# Fitting a minibinder to a helix and loop on an HNH endonuclease

A surface that mixes greasy side chains, lysines and exposed backbone poses a chemical problem: a binder must cover the nonpolar parts without leaving polar groups stranded. This site, on an HNH endonuclease from a viral metagenome, runs from a helix bearing Y70, K73, N74 and L77 into a loop bearing K80, I82 and L84. All structures and binding effects described here are computed, and none is measured.

Target sequence: MNKQIEISGKRNIDKINKTRKPQRKVSENWKIDESLFTNKKQLELINKIYLEEEGEEELWVKREIKKKIYGYKNQDLTKKIINLNKLISLDQTVERLVESKLKCFYCKENCDLVYKDILAKKQWTLDRINNNEGHNYDNVVISCYECNIKRGDMNSERFKRGKEIKIVRKEF

Starting binder: QELSPEELEAQIAEMSKELTAAVKEALAEDPSVESVQNVLYRLAEKYPNPDVQNEMIELGKELLKAQ

Each design mutates the reference, meaning the best binder so far. The binder has 67 residues, so higher numbers always belong to the target.

## The loop and its surroundings

What does Q37K+L40M do on the binder's second helix? Predicted affinity is far lower, with no reliable binding pose. Both original residues rest against L84, and Q37 also hydrogen bonds to the backbone of I82 and L84. Lysine cannot both donate and accept hydrogen bonds as an amide does, which may matter here.

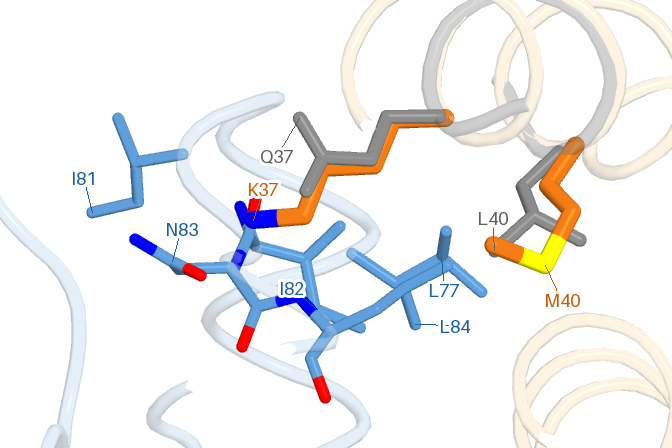
Q37K+L40M near target L77, I82 and L84, with old side chains gray, new ones orange and target residues blue. Dashes in these pictures mark polar contacts in a single prediction; the description keeps to bonds found in a majority of the models.

How does E9W+I57Y fare? It underperforms badly in silico and cannot be placed with confidence. E9 touches target I13, while I57, on the third helix, nestles among K73, L77 and I82. Tyrosine may be too bulky there, though the tryptophan could also contribute.

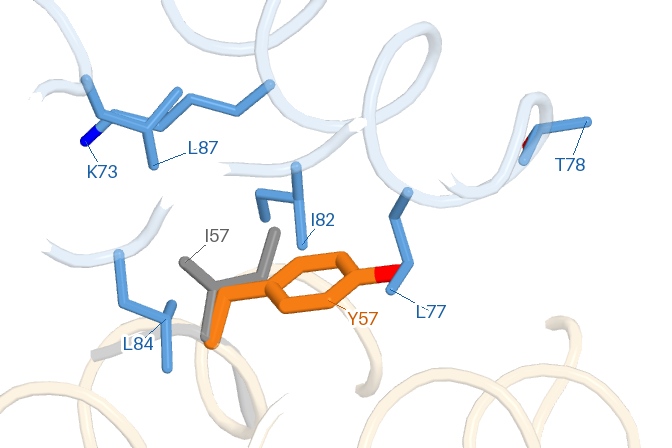
I57Y beside target K73, L77 and I82.

What about P5A+Y41H? The pair is predicted to be strongly deleterious, leaving the pose uncertain. P5 only grazes target N17, but Y41 lies against L77, K80 and I82 and hydrogen bonds to the loop backbone. Histidine's shorter reach probably cannot serve both roles.

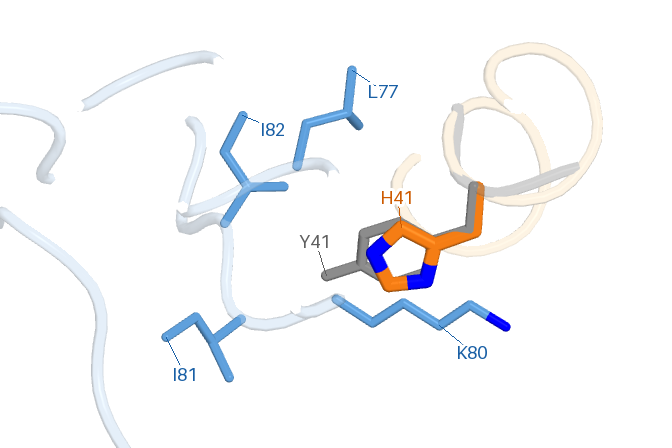
Y41H beside target L77, K80 and I82.

Where does E55K+L59Q lead? To a much poorer predicted binder with no dependable pose. Binder E55 hydrogen bonds to target N12, and lysine reverses its charge. L59 has no lasting target contact, but making it polar could unsettle the binder's own packing.

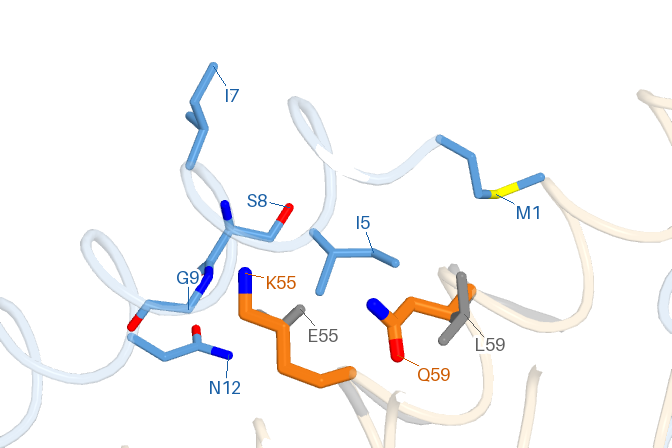
E55K+L59Q near target I7, S8, G9 and N12.

## From Y70 across to L84

What follows from E2S+N54D? It is expected to reduce affinity. Position 2 stays clear of the target. D54 keeps asparagine's contact with Y70 but loses the hydrogen bond to N74, possibly because aspartate's side chain cannot donate one. The binder shifts, bringing its V33 against N85.

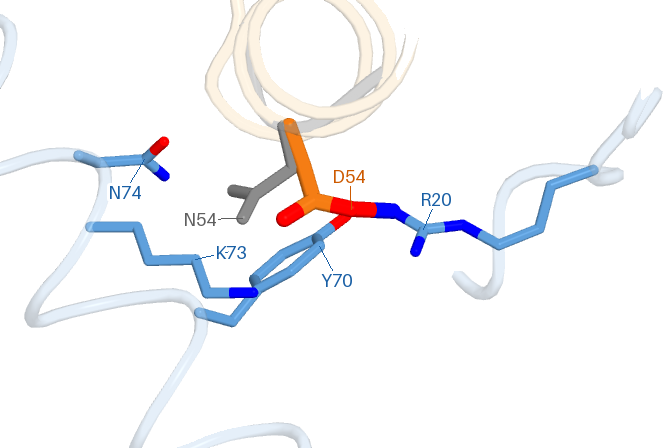
N54D near target Y70, K73 and N74.

How does L40F+E62P compare? Predicted affinity falls sharply, and no convincing pose emerges. Phenylalanine may crowd L84, which L40 touches. E62 has no steady target contact, but proline tends to break helices, so either mutation could be responsible.

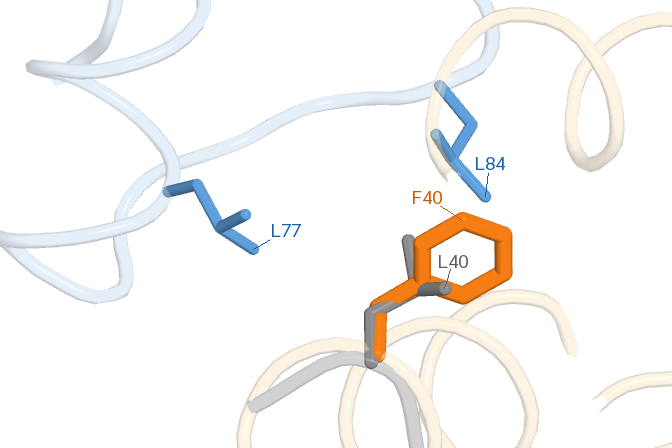
L40F beside target L77 and L84.

What happens with S16D+V36N? The design is predicted to be strongly deleterious. Binder position 16 makes no regular contact before or after, while N36 gives up valine's hold on L84. As the pose shifts, Q37 loses its packing on I82 and L84 and its hydrogen bond to L84. A polar side chain seems ill suited to covering this leucine.

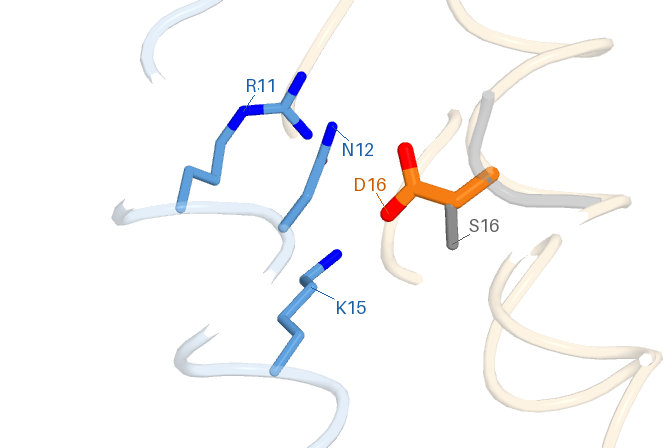
S16D near target R11, N12 and K15.

And Q53I+I57F? It underperforms by a wide margin in silico, with no trustworthy pose. Both original residues touch L77. The pair removes an amide at 53 and again puts a ring at 57, which fits, without proving, a shortage of room there.

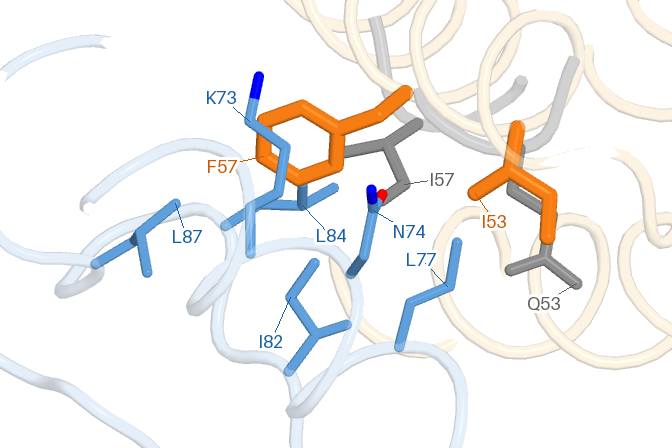
Q53I+I57F among target K73, N74, L77 and I82.

What is the effect of E9D+I57N? Predicted affinity is much lower, and the pose is unresolved. Aspartate shortens the side chain that meets target I13. Asparagine is close to isoleucine in size but polar, suggesting that position 57 needs nonpolar character as well as fit.

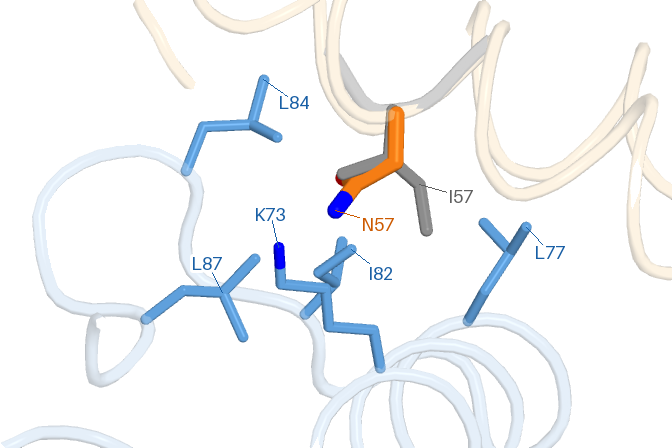
I57N beside target K73, L77 and I82.

## Position 40 and the rim

What does I12V+L40M bring? It is a poorer predicted binder. Binder position 12 has no stable target contact in either form. M40 reaches L77 as well as L84, but binder L64 loses its contact with L84. Added reach alone evidently does not ensure a gain.

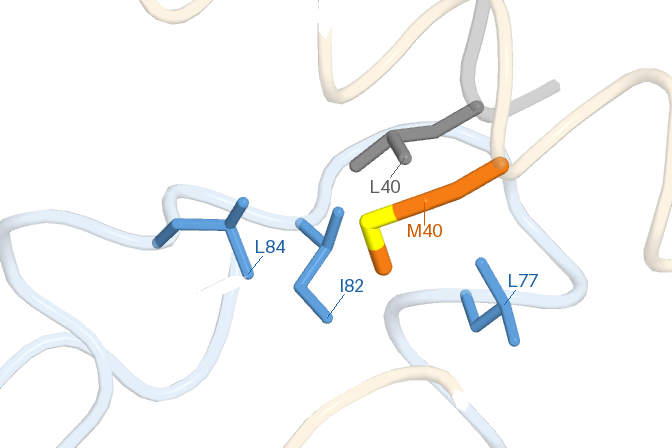
L40M, from I12V+L40M, near target L77, I82 and L84.

How about V33A+L40M? It outperforms the reference in silico and takes its place. M40 again spans L77 and L84, this time with L64's contact intact. A33 gives up valine's contact with L84 and merely brushes N85, while binder E62 gains a salt bridge to target R11. Methionine's effect appears to depend on its partner mutation, so the credit belongs to the pair.

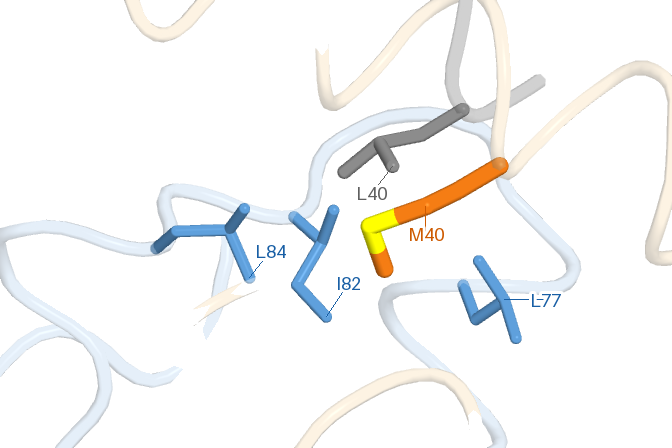
L40M, from V33A+L40M, near target L77, I82 and L84.

What does E9F+E55N do on this background? It is expected to reduce affinity greatly. The binder adopts a different pose, in which F9 no longer meets target I13. N55 trades glutamate's contacts with target N12 and I16 for packing on Y70 and N74 and a hydrogen bond to N74. These new contacts apparently do not make up for the old arrangement.

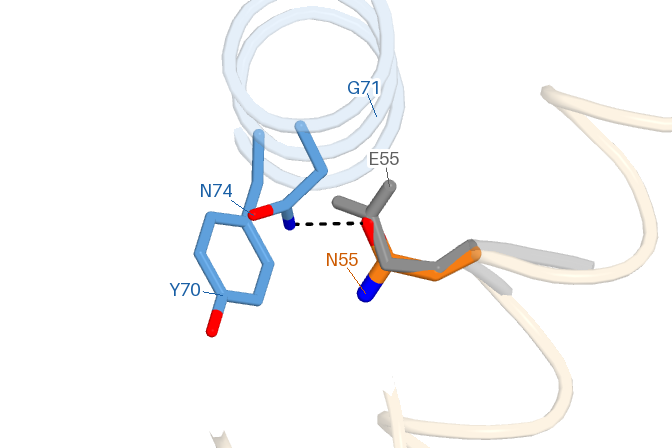
E55N near target Y70, G71 and N74.

## Around K73 and K80

How does E58D+K61Q fare? It is predicted to be beneficial and becomes the reference, keeping A33 and M40. K61 holds a positive charge near K73. Neutral Q61 removes it, still touches L84 and adds a hydrogen bond to that residue's backbone. These changes plausibly outweigh two lost salt bridges: the shorter D58 hardly reaches K73, and binder E62 parts from target R11. Neither mutation is tested alone.

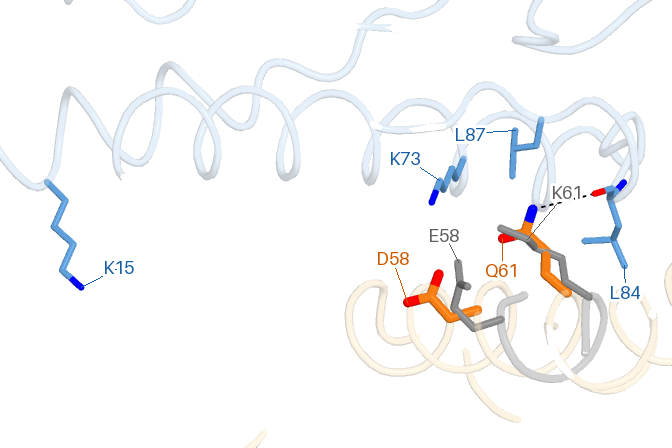
E58D+K61Q near target K73, L84 and L87.

What comes of M40L+I57E? Predicted affinity drops steeply, with no credible pose. Restoring leucine undoes the mutation that extends position 40 to L77, but leucine is tolerated in the starting binder, so E57 is the likelier cause. Despite nearby K73, burying a carboxylate against L77 and I82 should be costly.

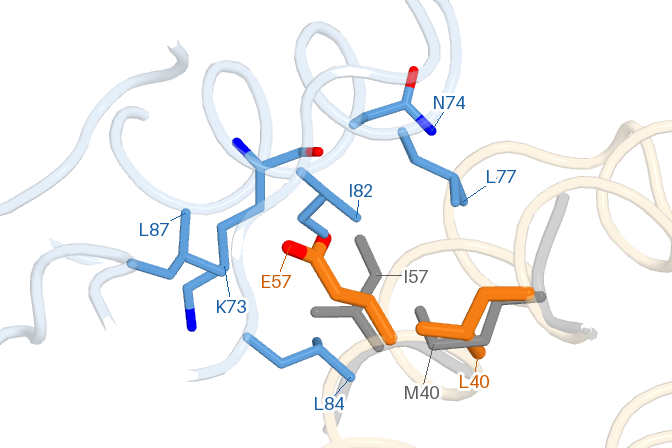
M40L+I57E near target K73, L77, I82 and L84.

What about Y41Q+M56I? This is a far poorer predicted binder, and it sits in another pose. In the reference, Y41 hydrogen bonds to the backbone of K80, I81 and I82, whereas Q41 only skims target G9. I56 loses methionine's faint contact with L77. An amide seems unable to replace tyrosine's ring and hydroxyl.

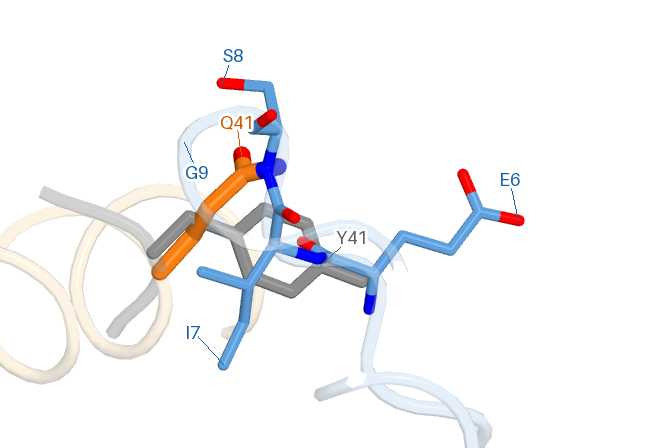
Y41Q near target E6, I7, S8 and G9.

How does Y41L+G60M compare? It underperforms severely in silico, and the binder again changes pose. L41 makes no consistent contact, and its side chain cannot hydrogen bond. M60 adds bulk where glycine lightly touches L84, and ends up grazing target I16. Either change could displace the binder.

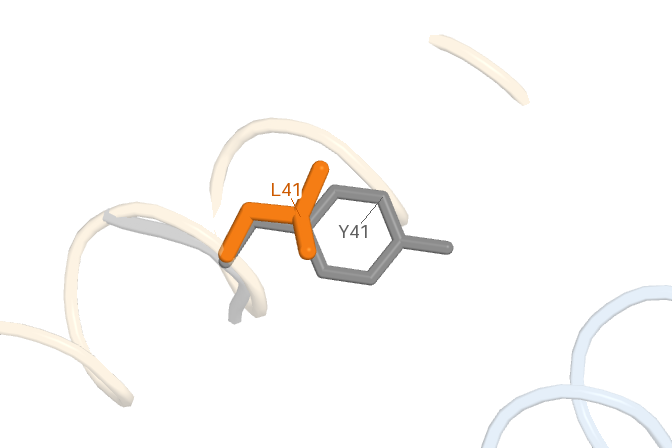
Close-up of Y41L on the binder.

## The whole interface

The best design carries V33A+L40M+E58D+K61Q. It far outperforms the starting binder in silico, and its interface is predicted with confidence.

Final binder: QELSPEELEAQIAEMSKELTAAVKEALAEDPSAESVQNVMYRLAEKYPNPDVQNEMIDLGQELLKAQ

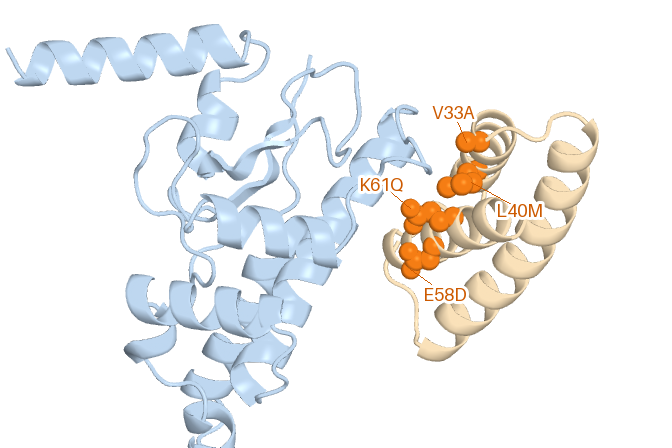
The final complex, with the target pale blue, the binder pale orange and side chains that differ from the start as orange spheres.

The predictions favor a nonpolar cover for target L77, I82 and L84. Binder V36, M40 and L64 surround L84, M40 and A44 meet L77, and I57 sits among K73, L77 and I82. Methionine at 40 is favored when paired with alanine at 33.

They also favor neutral hydrogen-bonding side chains around that cover: Q37, Y41 and Q61 for the loop backbone, and Q53 and N54 toward N74 and Y70. The salt bridges to target K73 and R11 appear dispensable.

Because mutations come in pairs, the cautions are inferences. The predictions argue against replacing Y41, putting aromatic, polar or charged residues at 57, making 36 polar, placing lysine at 37 or introducing proline into the third helix. Changes to binder E9 and E55 also occur only in much poorer predicted binders.